Varying a nanobody against ribosomal protein uS15

A tyrosine at the end of a helix, with a glutamate beside it and an arginine in the loop just beyond, marks this site on the bacterial small ribosomal subunit protein uS15. The binder is a 114-residue nanobody. Every structure and binding outcome here is computed, and none is an experimental measurement.

Target sequence: MSLNSADKATIVKEYQRSDKDTGSPEVQVSIITSRIKYLTEHFKEHKKDFHSRRGLQELVNKRRKLLKYLKRTNEARYQTLIQSLELRDSY

Starting nanobody: QVQLVETGGGLVQPGGSLRLSCTASGFTFSSKGMTWYRQAPGKQRELVAVIGSSDDRTNYTDSVRGRFTISRDNTKNMVYLQMNSLKPEDTAVYYCNVIGSDSWGQGTQVTVSS

Computed backbone of the complex, before any changes:
């Protein structure tokens, strides 16, 4: 259920704040969002997979915490990130 | 260092059109998403549009959706903002930027007035 290394590298490169950034809210939220999209599609096809459902909820909660932090500390970065990822402004 | 140069601003009447251009350097342009922001006098800088590293991933703030179109040319390291049906409330200095950057160019002034 995790992204392969090439997919992660592409996401990191697009959202990183510097060449060495692997942990900013931008990088973390973008990777989490890709995982949520994958699990959401997986759950539609495998509704009995309760492990995937619990994993999805944990990712949604983690993303929410990161987005709330970013909104509180830097509204401009927050708006750019949610619009780029096509997320609703509900954090 | 990220360097951003915005051009194409000017004075137009309501209902008019302008096309802004942004030349970007100092990073791998084709791998990064790009943005347009604007800042009106006395207001905070606000996001206008975003385009992913590919042309088919775009989004807009509600006030410009349907009127503005962001695009990019990776062979020229350029980002564009086509602005149609301009309104006085679109009056601002417009800035491009790259996702993740805190570096800003000088911007280009857009004034919509009768």
């Amino acid at each position: 259920m995790s992204l392969n290394s090439a997919d992660k590298a592409t996401i990191v490169k697009e959202y990183q704040r510097s060449d060495k950034d692997t942990g900013s809210p931008e990088v973390q939220v973008s990777i989490i969002t890709s995982r949520i999209k994958y699990l959401t599609e997986h759950f539609k096809e495998h509704k009995k997979d309760f492990h995937s459902r619990r994993g999805l909820q944990e990712l949604v909660n983690k993303r929410r915490k990161l987005l709330k932090y970013l909104k509180r500390t830097n509204e401009a970065r927050y708006q750019t990130l949610i619009q780029s990822l096509e997320l609703r402004d509900s954090y | 260092q990220v360097q951003l140069v915005e051009t194409g601003g000017g004075l137009v009447q309501p209902g008019g059109s302008l096309r802004l251009s942004c030349t970007a350097s100092g990073f791998t342009f084709s791998s990064k998403g790009m943005t347009w922001y604007r800042q009106a006098p006395g207001k905070q800088r606000e996001l206008v549009a975003v385009i992913g590293s590919s042309d088919d991933r775009t989004n807009y703030t509600d006030s410009v959706r349907g009127r503005f179109t962001i695009s990019r040319d990776n062979t020229k390291n350029m980002v564009y903002l086509q602005m149609n049906s301009l309104k006085p409330e679109d009056t601002a200095v417009y800035y491009c930027n790259v996702i993740g950057s805190d570096s800003w160019g000088q911007g280009t002034q857009v004034t919509v007035s009768s």

Numbering runs sequentially along each chain, with no antibody scheme. On the target, that tyrosine is Tyr15, between Glu14 and the loop holding Gln16 and Arg17; a later helix supplies Ala76, Gln79, Thr80, Gln83 and Ser84. The nanobody meets this surface with its three CDR loops and framework residues Tyr37 and Leu47. Swaps are always in the nanobody, and each variant is compared with the parent, the best design so far.

Variant 1 is Lys32Arg + Val50Tyr + Ile99Gln + Asp102Arg. Lys32 in CDR1 hydrogen-bonds to the backbone of target Glu14 and Gln16, and Val50 in CDR2 packs on target Gln83 and Ser84. In CDR3, Ile99 touches target Tyr15 and Asp102 forms a salt bridge with target Arg17. This binder is predicted to engage the target far less tightly than the parent does, and no reliable pose emerges. Putting a positive charge opposite target Arg17 is one plausible cause among several.

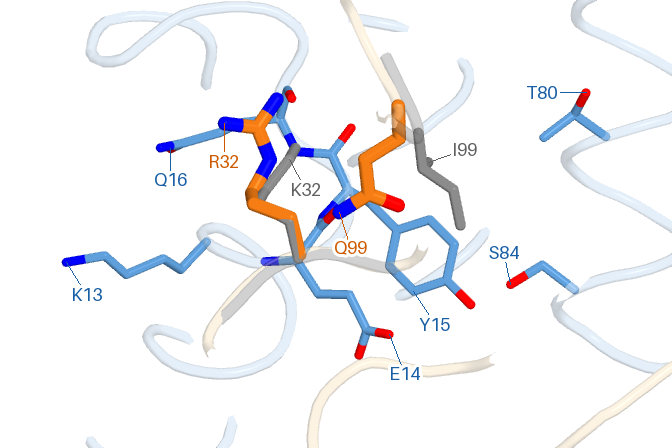
Ile99Gln and Lys32Arg laid onto the parent's pose near target Glu14, Tyr15 and Gln16, with old side chains gray, new ones orange and target residues blue. In every panel, a dashed line is a polar contact in that particular model; the text counts only contacts that most of the models share.

Variant 2 is Ile99Phe, replacing the side chain that rests on target Tyr15. It is predicted to be affinity-enhancing and becomes the parent. Phe99 packs on target Glu14, Tyr15, Thr80 and Ser84, and nanobody Tyr37 gains packing on target Ala76. The broad nonpolar ring probably helps by spanning the space between the two helices.

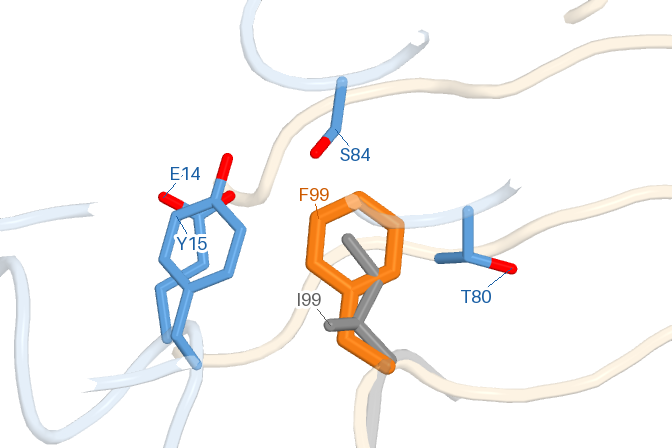
Ile99Phe with target Glu14, Tyr15, Thr80 and Ser84.

Variant 3 is Gly52Ile + Asp55Gly + Phe99Pro + Gly100Ser. In CDR2, Gly52 grazes target Glu14 and Asp55 has no steady contact. Phe99 spans the helices, while Gly100 brushes target Gln16 and Arg17. Predicted affinity declines sharply, and the complex cannot be modelled with confidence. Proline removes the ring and restricts the CDR3 backbone, making it a suspect, though it is not tested alone.

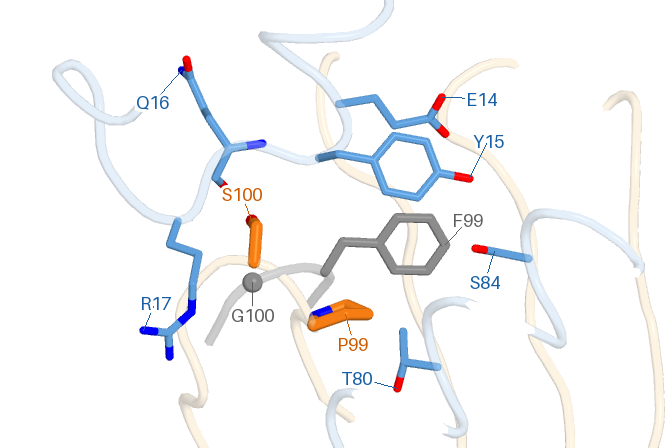
Phe99Pro and Gly100Ser laid onto the parent's pose near target Tyr15, Gln16 and Arg17.

Variant 4 is Gly52Leu + Ser54Ile + Phe99Val + Gly100Ala. Both glycines make only glancing contact, Ser54 in CDR2 makes no steady one, and Phe99 packs on both helices. The binder is predicted to engage about as tightly as the parent, which stays. Val99 reaches only target Tyr15 and Thr80. However, Leu52 packs on target Glu14 and Ser84, Ile54 on target Thr10, and Ala100 on target Arg17 and Glu26, while nanobody Arg57 moves its salt bridge from target Glu14 to Glu86. The added packing may offset the lost ring.

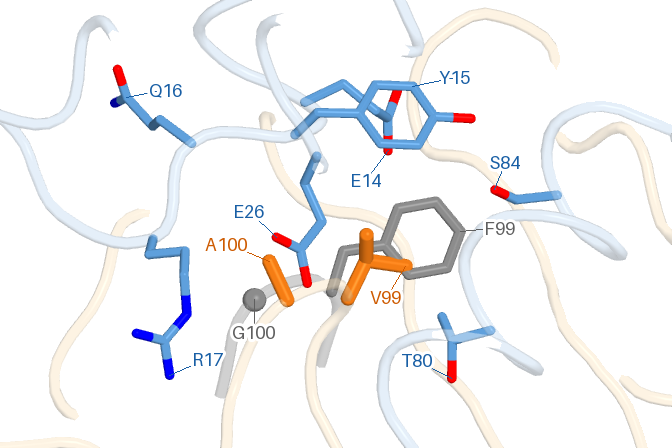
Phe99Val and Gly100Ala with target Tyr15, Arg17, Glu26 and Thr80.

Variant 5 is Phe99Lys, exchanging the ring that lies against target Glu14, Tyr15, Thr80 and Ser84. It is predicted to be strongly affinity-lowering, with no dependable pose. Although target Glu14 is close, lysine probably pays heavily to shed its water here, and its thin chain is a poor substitute for a ring.

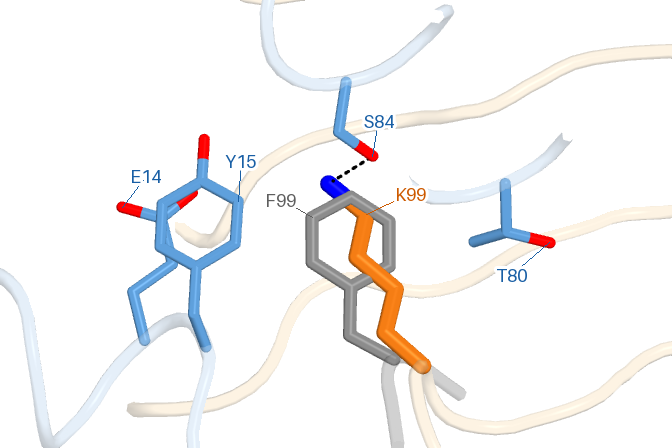
Phe99Lys with target Glu14, Tyr15, Thr80 and Ser84.

Variant 6 is Lys32Tyr + Gly52Ala + Phe99Pro + Gly100Ser. Lys32 bonds to the target backbone at Glu14 and Gln16, Phe99 lies between the helices, and the glycines only skim the target. Computed affinity declines steeply, leaving the binding mode uncertain. Proline again replaces the ring, and tyrosine cannot reproduce lysine's charged amine; either loss could matter.

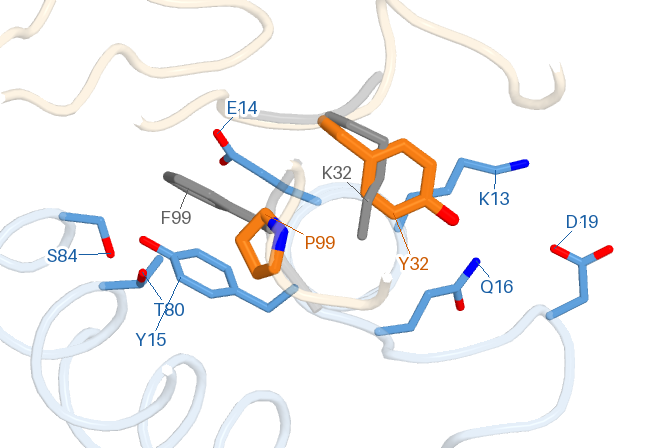
Phe99Pro and Lys32Tyr laid onto the parent's pose near target Glu14, Tyr15 and Gln16.

Variant 7 is Asn59Thr. Asn59 in CDR2 hydrogen-bonds to both the backbone and side chain of target Gln83. The binder is predicted to engage far less tightly than the parent, and its placement is unreliable. An amide can donate and accept hydrogen bonds at its tip, and shorter, branched threonine probably cannot reach the same partners.

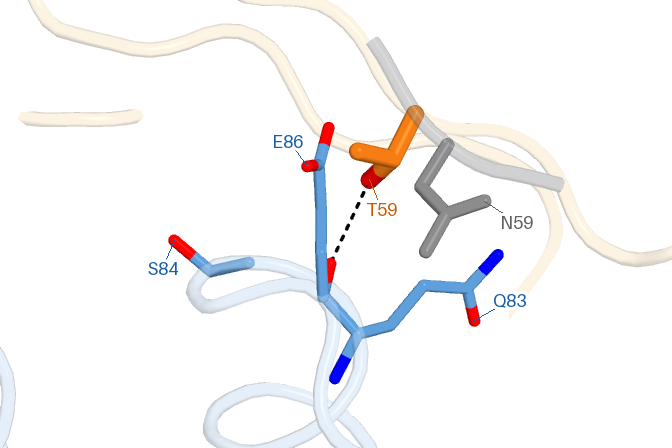
Asn59Thr with target Gln83, Ser84 and Glu86.

Variant 8 is Arg57Gly. Arg57 in CDR2 forms a salt bridge with target Glu14 and a hydrogen bond to the backbone of target Ser84. The swap is modelled as strongly affinity-lowering, and no convincing complex results. Glycine can supply neither side-chain interaction and may also loosen the loop, suggesting that the long, positive side chain is an anchor.

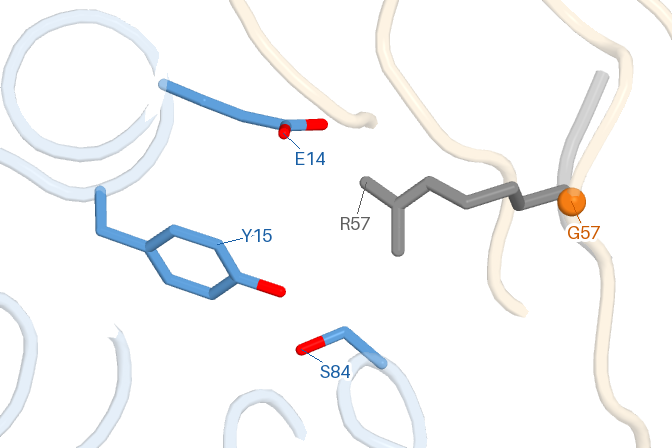
Arg57Gly laid onto the parent's pose near target Glu14, Tyr15 and Ser84.

Variant 9 is Gly33Ser + Phe99Gln. Gly33 in CDR1 just touches target Glu14, and Phe99 covers target Tyr15 and its neighbours. Predicted affinity declines greatly, without a trustworthy pose. Glutamine may be too polar for the ring's place, and serine may crowd CDR1, but the two effects cannot be separated.

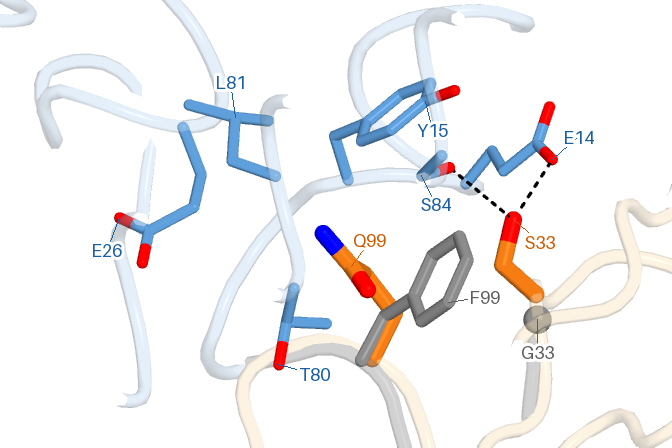
Phe99Gln and Gly33Ser with target Glu14, Tyr15, Thr80 and Ser84.

Variant 10 is Gly52Phe + Asp102Thr. Gly52 sits lightly against target Glu14, and Asp102 pairs with target Arg17. This binder is expected to engage much less tightly than the parent, and its pose is unresolved. Threonine gives up the charge pair, while a rigid ring may not fit where leucine did in variant 4.

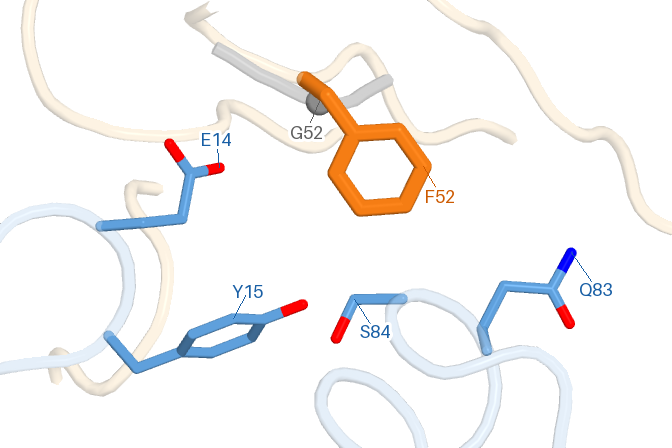
Gly52Phe with target Glu14, Tyr15, Gln83 and Ser84.

Variant 11 is Phe99Arg + Asp102Trp, replacing the ring on target Tyr15 and the salt bridge to target Arg17. It is predicted to be severely affinity-lowering, with no firm docking position. Arginine probably shares lysine's difficulty at position 99, and tryptophan offers target Arg17 no opposite charge.

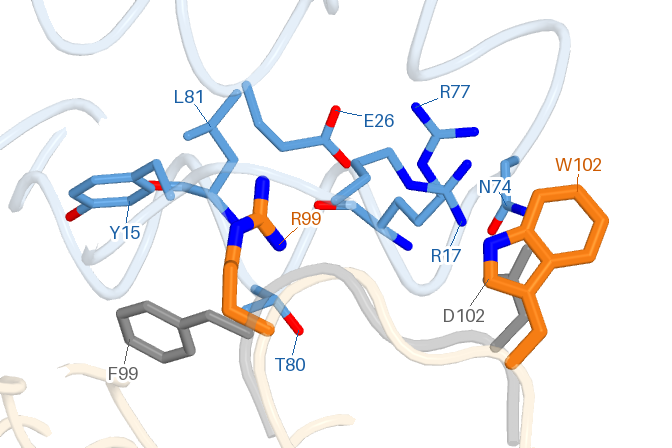
Phe99Arg and Asp102Trp laid onto the parent's pose near target Tyr15, Arg17, Asn74 and Arg77.

Variant 12 is Gly33Asn + Asn59Glu. Gly33 grazes target Glu14, and Asn59 hydrogen-bonds to target Gln83. Modelled affinity declines sharply, and the pose is again uncertain. Glutamate loses the amide's donor hydrogens and brings negative charge near target Glu86, while asparagine may be cramped at position 33. Either could be responsible.

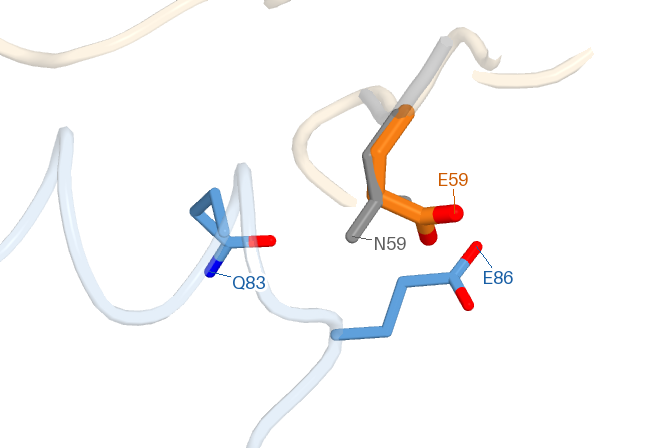
Asn59Glu laid onto the parent's pose near target Gln83 and Glu86.

Variant 13 is Ser31Ala + Gly52Ile. Ser31 in CDR1 packs on target Lys13, and Gly52 only brushes target Glu14. The binder is predicted to engage more tightly than the parent, so both swaps carry forward. Ala31 keeps the contact with target Lys13, and Ile52 packs on target Ser84. The nanobody's Gly33 backbone now hydrogen-bonds to target Glu14, and Arg57 leaves that glutamate for target Glu86. Leucine at 52 came with the same rearrangement, hinting that an aliphatic side chain fills a gap there, though neither swap is isolated.

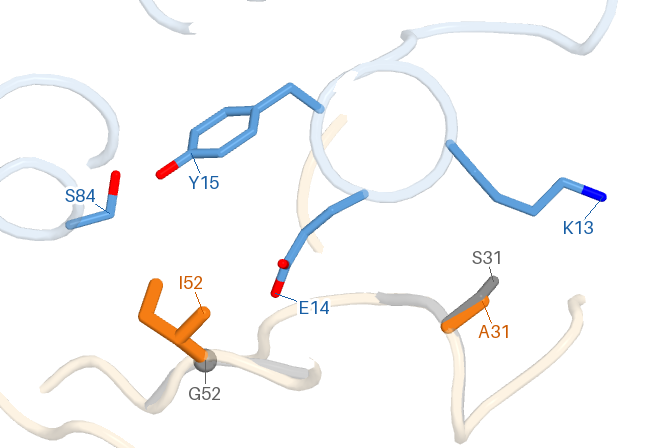
Ser31Ala and Gly52Ile with target Lys13, Glu14, Tyr15 and Ser84.

Variant 14 is Ala31Tyr + Lys32His + Val50Ile + Ser54Ala. Ala31 touches target Lys13, Lys32 bonds to the backbone of target Glu14 and Gln16, Val50 packs on target Gln83 and Ser84, and Ser54 skims target Thr10 and Glu14. The set is computed to be strongly affinity-lowering and yields no credible pose. Histidine may lack the reach and charge to hold the backbone, although the added bulk at 31 or 50 could also interfere.

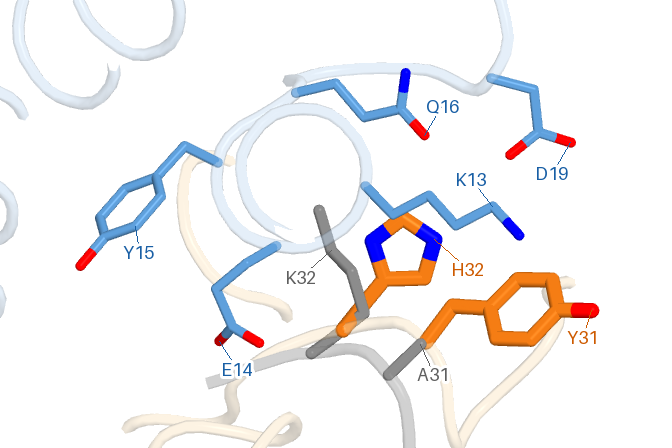
Lys32His and Ala31Tyr with target Lys13, Glu14, Tyr15 and Gln16.

Variant 15 is Gly33Thr, at the glycine whose backbone now bonds to target Glu14. Predicted affinity declines by a wide margin. Thr33 also hydrogen-bonds to target Glu14, and some packing appears elsewhere. However, nanobody Tyr37 loses its bond to the backbone of target Ala76, and Val50 and Arg57 lose contacts with target Ser84. A side chain here probably nudges the nanobody out of register, which would also fit the serine and asparagine variants.

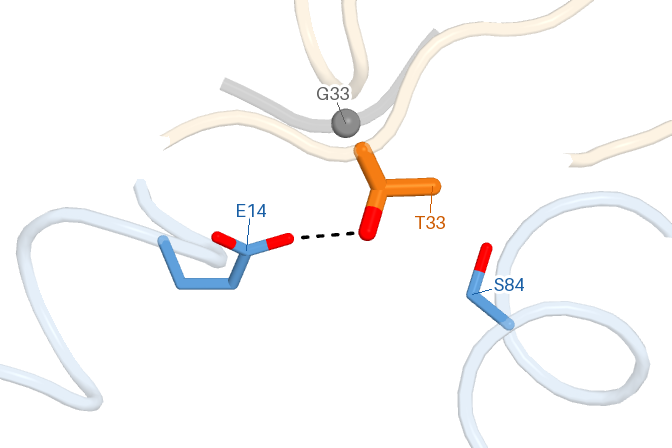
Gly33Thr with target Glu14 and Ser84.

Variant 16 is Phe99Tyr, adding a hydroxyl to the ring that packs on target Glu14, Tyr15, Thr80 and Ser84. The binder is predicted to engage far less tightly than the parent. Tyr99 keeps target Tyr15 and Thr80 but trades Glu14 and Ser84 for Glu26. In the framework, Tyr37 loses its bond to target Ala76 and Leu47 its packing on target Gln79. The hydroxyl apparently finds no comfortable place and shifts the ring.

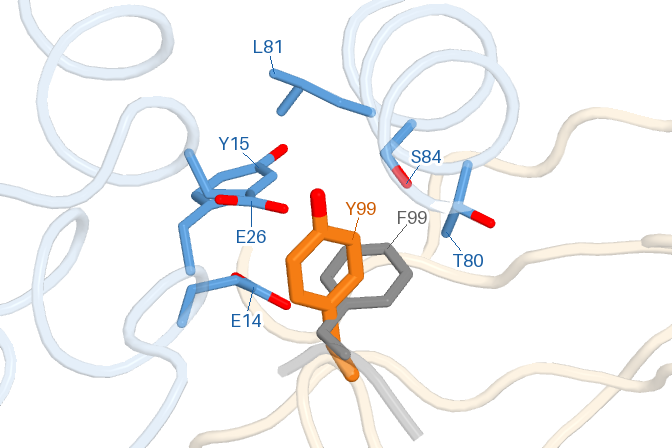
Phe99Tyr with target Glu14, Tyr15, Glu26, Thr80 and Ser84.

Variant 17 is Val50Pro + Ser54Arg + Asp56Gly + Gly100Ser. Val50 packs on target Gln83 and Ser84, Ser54 grazes target Thr10 and Glu14, Asp56 in CDR2 has no steady contact, and Gly100 brushes target Gln16 and Arg17. The set is predicted to be affinity-enhancing and is kept. Pro50 preserves valine's contacts, while Arg54 and Gly56 make little or none. Ser100 hydrogen-bonds to the backbone of target Tyr15, bonds through its own backbone to target Arg17, and packs on target Arg17 and Glu26. Nanobody Asn59 rearranges around target Gln83, and Ile52 loses its packing on target Ser84. Serine's contacts are an appealing explanation, but it is never tested alone and also appears in variants 3 and 6, both alongside Pro99.

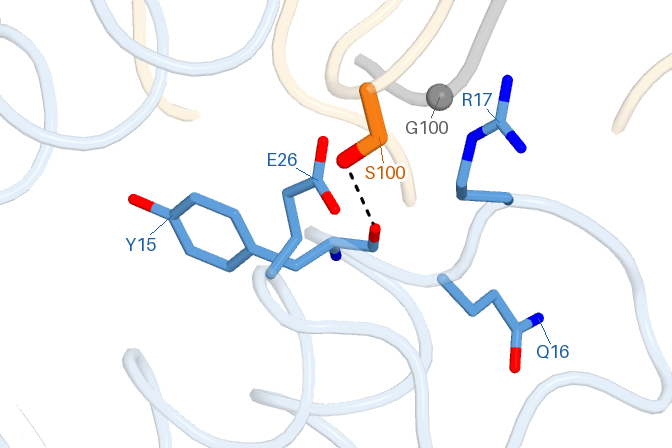
Gly100Ser with target Tyr15, Gln16, Arg17 and Glu26.

Variant 17 is the best design overall, with a confidently modelled interface and predicted binding far better than at the start. It carries Ser31Ala + Val50Pro + Gly52Ile + Ser54Arg + Asp56Gly + Ile99Phe + Gly100Ser.

Final nanobody: QVQLVETGGGLVQPGGSLRLSCTASGFTFSAKGMTWYRQAPGKQRELVAPIISRDGRTNYTDSVRGRFTISRDNTKNMVYLQMNSLKPEDTAVYYCNVFSSDSWGQGTQVTVSS

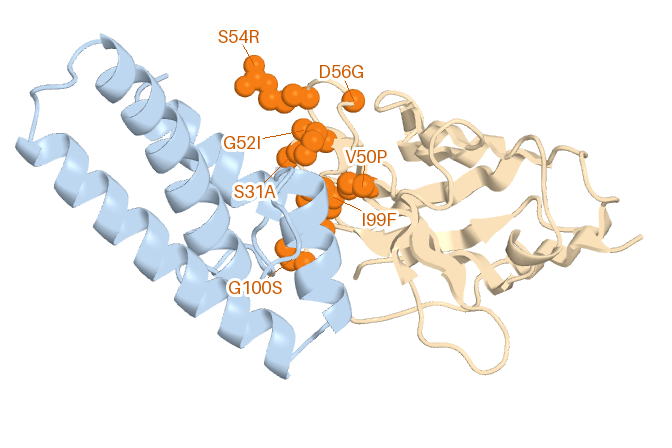
The whole final complex, with the target pale blue, the nanobody pale orange and side chains that differ from the start as orange spheres.

Against this target, the predictions favor a nonpolar centre ringed by specific polar contacts. Nanobody position 99 does best with phenylalanine against target Tyr15 and Thr80. Single swaps also support glycine at 33 beside target Glu14, asparagine at 59 for target Gln83, and arginine at 57 for a target glutamate, finally Glu86.

On less direct evidence, they favor Lys32 for the target backbone, Asp102 for target Arg17, an aliphatic residue at 52, a compact one at 50 and serine at 100. Framework Tyr37 and Leu47, never varied, hold the target's later helix. The predictions argue against charge or a hydroxyl at 99, a side chain at 33, and shortening the side chains at 57 or 59. Proline or glutamine at 99 and loss of the acid at 102 also look risky, although these appear only in combinations.